Target, a glycosyltransferase family 2 protein from Listeria booriae: MENERISIIMPSYNSAKTIERAIQSVLAQTYQNLELLIIDDDSSDETCHIIQKIADERIRLIRLKQNGGSAVARNTGIEVATGRYIAFLDSDDRLASKKISMTARFHDCQ

Starting binder, a nanobody of 118 residues: QVQLQESGGGLVQAGGSLRLSCAASGTFSHINEPGWYRQAPGKEREFVATILKSGTTIYADSVKGRFTISRDNAKNTVYLQMNSLKPEDTAVYYCAVILTSKSAYLYWGQGTQVTVSS

Here is the predicted structure of the unmutated complex.
């Protein structure tokens, strides 16, 4: 478990005010073996622009071609996730720096 | 405007090998984060292999050591070399790519059947 890859799925829609701090809280985690799958539900504000400016290889941005709702975005993330474990984080939430290492032990979706 | 064509599937005996190809065509500048996924009958689609932006390859545990993902940027093609095939590898295999022309849209291929007989 200690080096297992984790996929954090972040549905995103018109989240320009909060998305950067949500991303930074994930990137600041002490657990480093993760991918941040941001599934953008066809935002019309600066959300995708803000995401694209953050240079970190762990970020995977996928834009949906039309707004399908949070369930569609979450399902898209599950379909493309590469991690052994999956976690969800809303685009307006933050993670504590050690939370991922504890959560990964309880969210085995493989 | 963007099309993915998988090929290389088929019927093979356990222990055999197959090489899958996924050729991307249409209007785009670069294939980003290509990957392979598979779906066995009655099961959810599962991740098989991907190439990260850094060039690092990631594999599902069930295929690690047996499968190799690679790419040929000149041909806009992604490959999956599958060695030591097992009946459990029987599935429809899909390529998925994120293409960078103006946006980060996800595209899926139509799938190619791989059948591994015991």
């Amino acid at each position: 478990m200690e080096n297992e890859r984790i996929s954090i799925i972040m549905p995103s829609y018109n989240s320009a005010k909060t998305i950067e701090r949500a991303i930074q809280s994930v990137l600041a985690q002490t657990y480093q073996n993760l991918e941040l799958l941001i599934i953008d539900d066809d935002s019309s504000d600066e959300t995708c622009h803000i995401i694209q400016k953050i240079a970190d290889e762990r970020i995977r941005l996928i834009r949906l071609k039309q707004n399908g709702g949070s369930a569609v975005a979450r399902n898209t993330g599950i379909e493309v996730a590469t991690g052994r474990y999956i976690a969800f984080l809303d685009s307006d939430d933050r993670l504590a720096s050690k939370k991922i290492s504890m959560t990964a032990r309880f969210h085995d979706c493989q | 405007q963007v099309q993915l064509q998988e090929s290389g599937g088929g019927l093979v005996q356990a222990g055999g090998s197959l090489r899958l190809s996924c050729a991307a065509s249409g209007t785009f500048s670069h294939i980003n984060e290509p990957g392979w996924y598979r779906q066995a009958p009655g099961k959810e689609r599962e991740f098989v292999a991907t190439i990260l932006k850094s060039g690092t390859t990631i594999y599902a545990d069930s295929v690690k050591g047996r499968f190799t993902i690679s790419r040929d940027n000149a041909k806009n093609t992604v490959y999956l070399q599958m060695n030591s095939l097992k009946p459990e590898d029987t599935a429809v295999y899909y390529c998925a790519v994120i293409l960078t022309s103006k946006s980060a849209y996800l595209y899926w291929g139509q799938g190619t059947q791989v059948t591994v007989s015991s």

Structures and binding effects alike are computed here, and none has been measured. Residues are numbered sequentially along each chain, without an antibody numbering scheme.

The site centers on a target strand running from I59 to R63, with the loop residue K65 just beyond it and the helical V80 nearby. The binder's CDR3 lies along this stretch, where its A104 forms a backbone-to-backbone hydrogen bond with target R63. In CDR1, binder E33 makes a salt bridge with target R60, while CDR2 reaches target R5, E57, I59 and T82. The nanobody framework also takes part: Y37 and W108 rest against target V80, and F47 against target T82. Each variant is made from the baseline, the best design up to that point, and is compared with it.

The first variant is K53R/K102G. Binder K53, in CDR2, hydrogen-bonds to the backbone of target I59, and K102, in CDR3, has no lasting contact. Predicted affinity is higher, and both swaps enter the baseline. R53 bonds to the backbone of target D56 as well as I59, while G102 stays clear of the target. Arginine's broad guanidinium group may bridge backbone carbonyls more easily, and glycine may help the loop turn, but the pairing hides which swap matters.

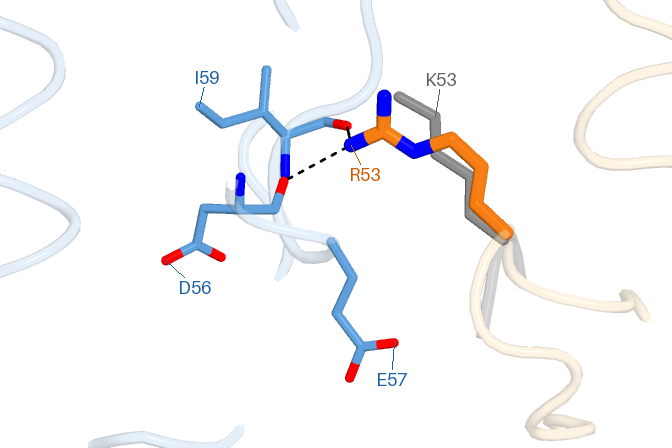
K53R is shown with target D56, E57 and I59, with the old side chain in gray, the new one in orange and target residues in blue. These views use one predicted model apiece and draw its polar contacts as dashes; the discussion ignores those that don't recur across predictions.

S54N changes the neighboring CDR2 serine, which hydrogen-bonds to target E57. This variant ranks worse and is set aside. Asparagine keeps the bond and adds packing against E57, so the contacts do not explain the loss. An added contact need not mean a better design.

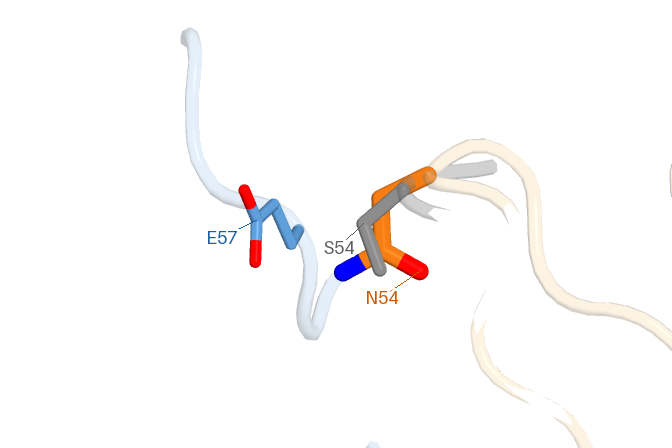
S54N is shown beside target E57.

E33K/Y105L alters two loops. Binder E33 packs on target R60 and pairs with its charge, while Y105 in CDR3 lies across target R63, L64 and K65. The result is a large predicted loss, with no reliable binding pose. Lysine would put a positive charge beside R60, and leucine would offer less surface than the tyrosine ring. Either could be responsible.

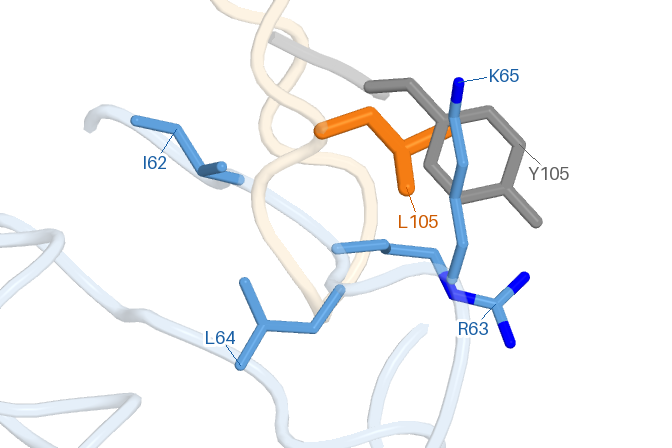
Y105L, laid onto the earlier design's pose, is shown with target I62, R63, L64 and K65.

S103V replaces a CDR3 serine that has no persistent contact with the target. Predicted affinity is much lower, and the model cannot place the binder with confidence. No lost contact accounts for this. Valine branches close to the backbone, so it may crowd the loop or disfavor the shape needed for neighboring residue 104 to pair with the target strand.

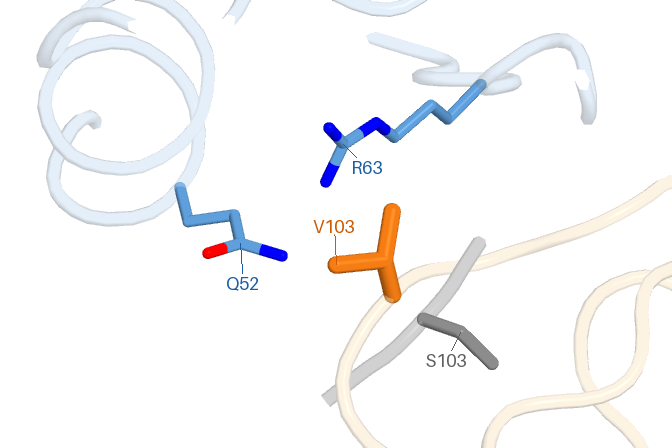
S103V is shown near target Q52 and R63.

In L52H/L106H, two binder leucines become histidines. L52 in CDR2 only grazes target R5, and L106 in CDR3 packs against target V80. The pair is expected to reduce affinity sharply, and the pose becomes uncertain. A polar ring is plausibly a poor partner for the hydrophobic surface around V80, although the swap at 52 may contribute too.

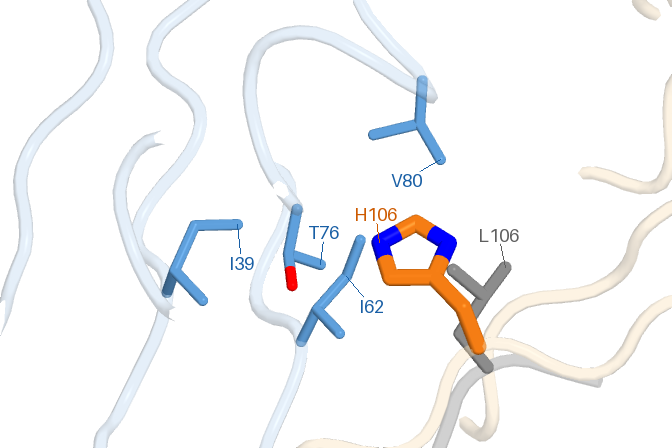
L106H, overlaid on the earlier design's pose, is shown with target I39, I62, T76 and V80.

I98L/S101R stays within CDR3, where I98 rests on target I62 and S101 makes no steady contact. The variant ranks far worse and yields no dependable pose. Leucine is as hydrophobic as isoleucine but branches differently, which could spoil a close fit. Arginine also adds positive charge near a target stretch already rich in it, and the two effects cannot be separated.

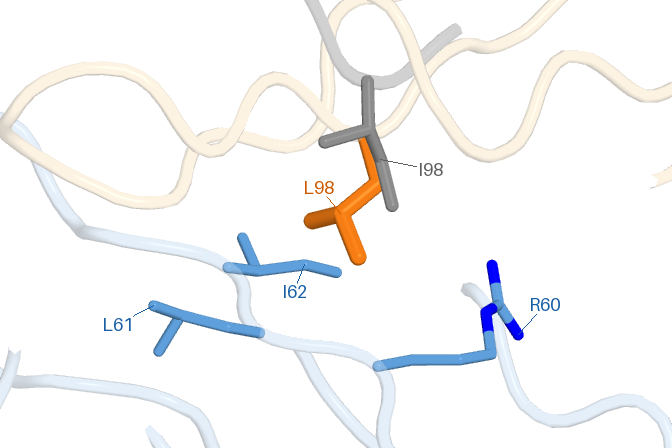
I98L, placed on the earlier design's pose, is shown with target R60, L61 and I62.

T50D/R53S turns to CDR2. Binder T50 lightly touches target T82, and R53 bonds to the backbone of target D56 and I59. The modelled interaction gets much weaker, leaving no trustworthy arrangement of the complex. Serine is probably too short for those backbone bonds, but their importance is not established here. Aspartate at 50 could be costly by itself, since a charge is hard to accommodate where the interface shuts out water.

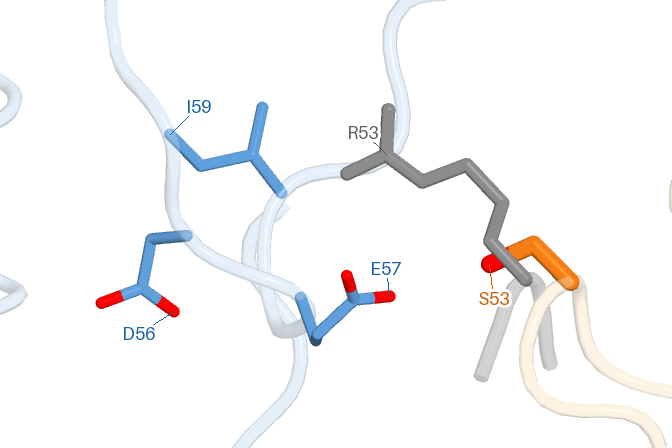
R53S is shown with target D56, E57 and I59.

I58Y changes a CDR2 isoleucine that packs against target R5. It brings a predicted gain and joins the baseline. Tyrosine keeps the packing and adds a hydrogen bond to R5. Nearby, binder L52 now packs on target E57, while R53 gives up its bond to the I59 backbone. The likely advantage is that tyrosine offers arginine both a flat surface and a polar partner, and as a lone swap it can take the credit.

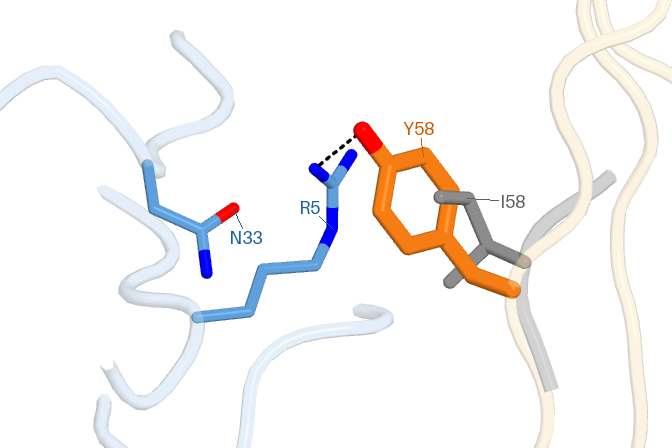
I58Y is shown with target R5 and N33.

I98F/Y105D changes the binder's contact with target I62 together with its cover over target R63, L64 and K65. Predicted affinity falls steeply, and no convincing pose emerges. Aspartate might seem suited to the basic R63 and K65, but it removes a broad ring, while phenylalanine demands more room at 98. This variant alone cannot apportion the loss.

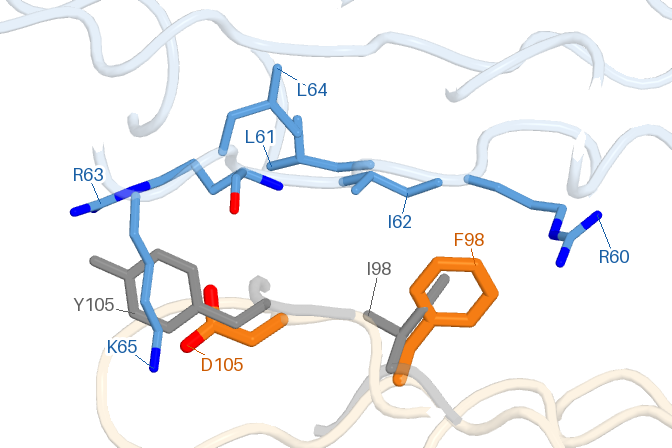
I98F and Y105D are shown along the target stretch from R60 to K65.

S103V is now made on the baseline carrying Y58, in which the serine just brushes target R63. Again it ranks far worse, with the binder's placement unresolved. The same result in two backgrounds strengthens the inference that this part of CDR3 has trouble accommodating a branched side chain.

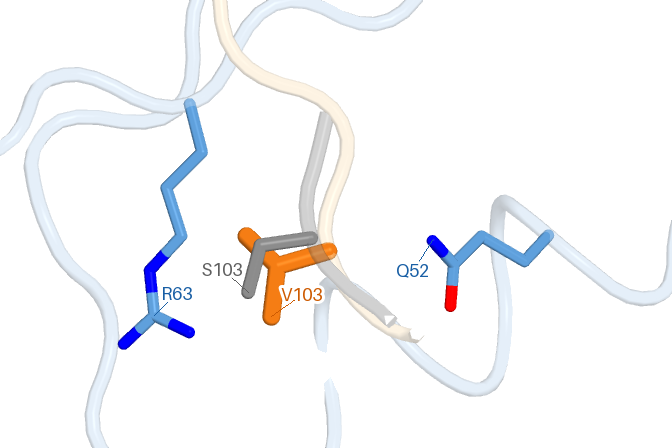
S103V is shown with target Q52 and R63.

I98F by itself enlarges the binder residue that sits on target I62. The swap is expected to reduce affinity greatly. Phenylalanine packs on target R60 as well as I62, and binder S103 gains a hydrogen bond to R63, but A104 loses its packing on target L61. The bulky ring probably shifts CDR3 out of its preferred fit. It could therefore account for the loss with I98F/Y105D even without the aspartate.

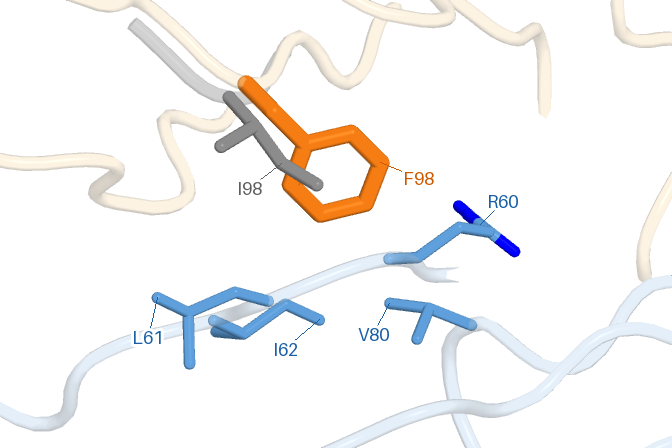
I98F is shown with target R60, L61, I62 and V80.

L52Y/Y58E changes two CDR2 contacts, the packing of L52 on target E57 and the packing and hydrogen bond of Y58 with target R5. A large predicted loss follows, and the model finds no secure pose. Glutamate could in principle pair with R5, but it lacks the ring and would sit near the acidic target E35. Tyrosine may also be too large at 52, so neither swap can be singled out.

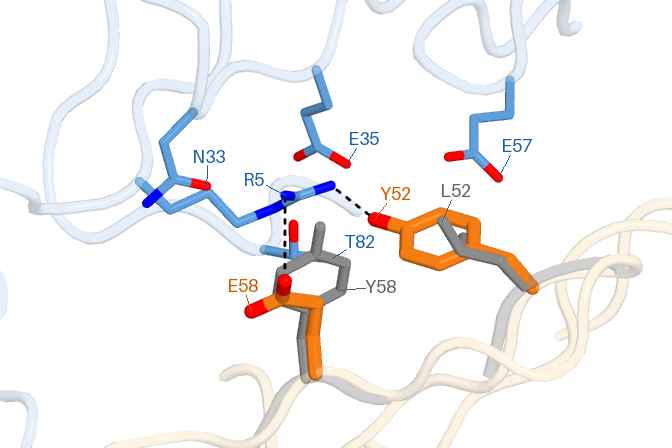
L52Y and Y58E are shown with target R5, N33, E35, E57 and T82.

E33H/A104P involves both the salt bridge from binder E33 to target R60 and the alanine that packs on target L61 while pairing with the R63 backbone. The modelled interaction gets stronger, and both swaps are carried forward. H33 gives up the salt bridge but still packs on R60, and it hydrogen-bonds to the backbone of target I59. P104 preserves the backbone bond and packs on both L61 and R63. Proline may hold CDR3 in a shape suited to the strand, though the gain belongs to the pair. Evidently the design can do without an acid at 33.

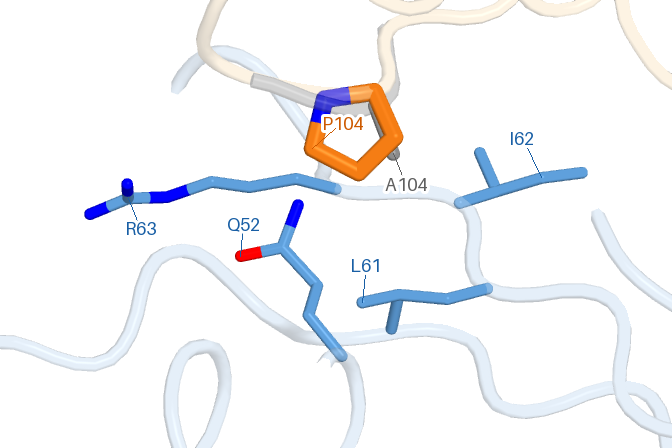
A104P is shown with target Q52, L61, I62 and R63.

P34A/P104A removes two binder prolines. P34 in CDR1 has no regular contact with the target, whereas P104 packs on L61 and R63 and bonds to the R63 backbone. Predicted affinity is far lower. A104 retains the backbone bond but loses the packing, and A34 remains out of contact. Reduced packing and looser loops are plausible causes, and P34 may matter indirectly by positioning H33.

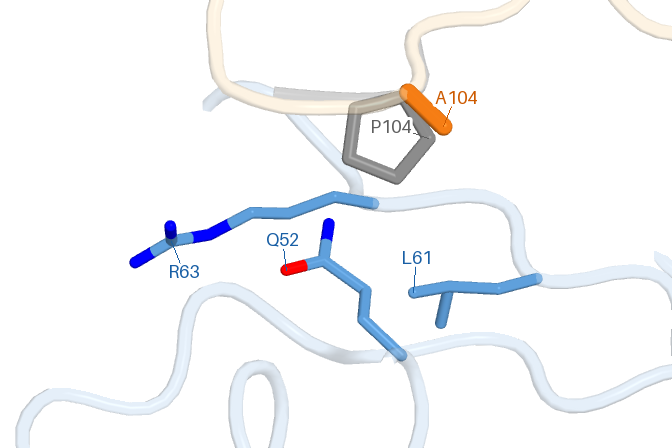
P104A is shown with target Q52, L61 and R63.

R53D/S103A reverses a charge in CDR2 and removes a hydroxyl in CDR3. In this baseline, binder R53 only skims target E57, and S103 hydrogen-bonds to target R63. Predicted affinity is about the same, so the baseline stays. D53 makes no lasting contact, and A103 scarcely reaches R63. Unless the effects cancel, neither the arginine nor the serine's bond is essential at this stage. Tolerance of alanine, set against the losses with valine, suggests that small size is what counts at 103.

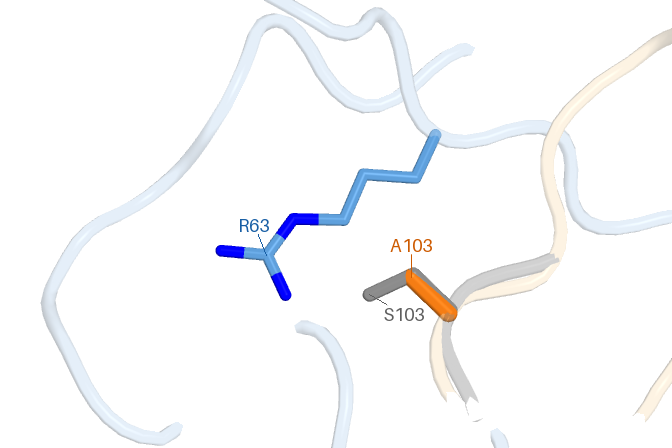
S103A is shown beside target R63.

I98F is next made in the baseline containing H33 and P104, where the isoleucine still packs on target I62. It ranks worse. The ring contacts target R60, I62 and V80, and the backbone of binder G102 gains a hydrogen bond with target Q52, but binder L106 loses its packing on I62. As before, phenylalanine seems to gain its contacts at a neighbor's expense.

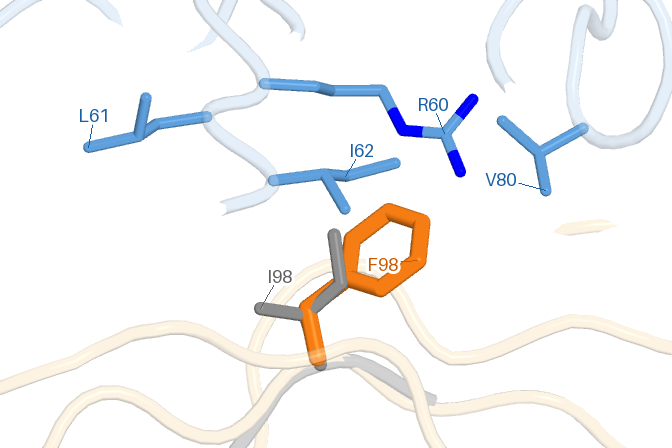
I98F is shown among target R60, L61, I62 and V80.

P104A/Y105D changes adjacent CDR3 residues, which together cover target L61, R63, L64 and K65. The pair is expected to reduce affinity and is not kept. A104 holds the same contacts as the proline, including the backbone bond, but D105 makes only glancing contact with R63 and K65. Lost tyrosine packing is a likely cause, with no salt bridge forming to replace it, although losing the proline's rigidity may also matter.

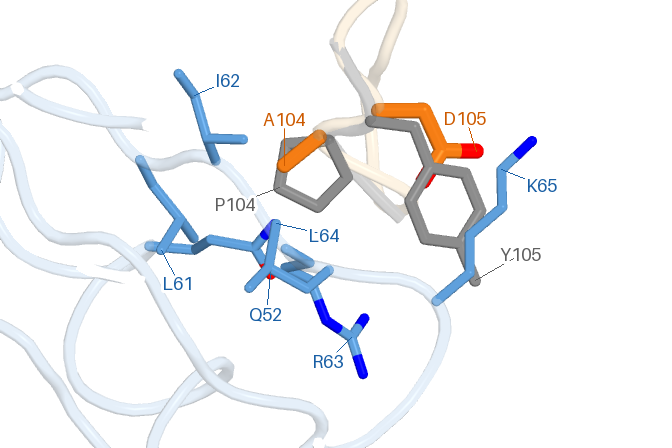
P104A and Y105D are shown with target Q52 and the stretch from L61 to K65.

The best design overall carries E33H/K53R/I58Y/K102G/A104P. It ranks far better than the starting nanobody, and its interface is predicted with confidence.

Its sequence is: QVQLQESGGGLVQAGGSLRLSCAASGTFSHINHPGWYRQAPGKEREFVATILRSGTTYYADSVKGRFTISRDNAKNTVYLQMNSLKPEDTAVYYCAVILTSGSPYLYWGQGTQVTVSS

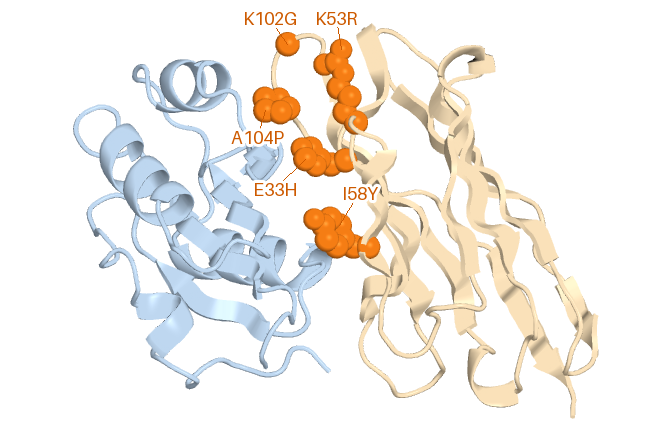
The whole final complex is shown with the target in pale blue, the binder in pale orange and the side chains that differ from the start as orange spheres.

For this target, the predictions favor a CDR3 fitted closely to the exposed strand. That means isoleucine at binder position 98 against target I62, a small residue at 103, proline at 104 pairing with the R63 backbone, tyrosine at 105 across R63 to K65, and leucine at 106 on I62 and V80. Around this core, they favor tyrosine at 58 for target R5, serine at 54 for target E57, and histidine at 33 for target I59 and R60, with proline retained at 34. Support for positions 33, 34 and 104 to 106 comes only from paired swaps. Framework Y37, F47 and W108 cover target V80 and T82 but were never varied, and position 53 appears permissive in the final background.

The clearest things to avoid are valine at 103 and phenylalanine at 98, followed by asparagine at 54. Acids in place of the tyrosines at 58 and 105 also appear only in variants that rank worse. Although the site is rich in basic residues, the predictions favor well-fitted packing and hydrogen bonds over simply supplying the opposite charge.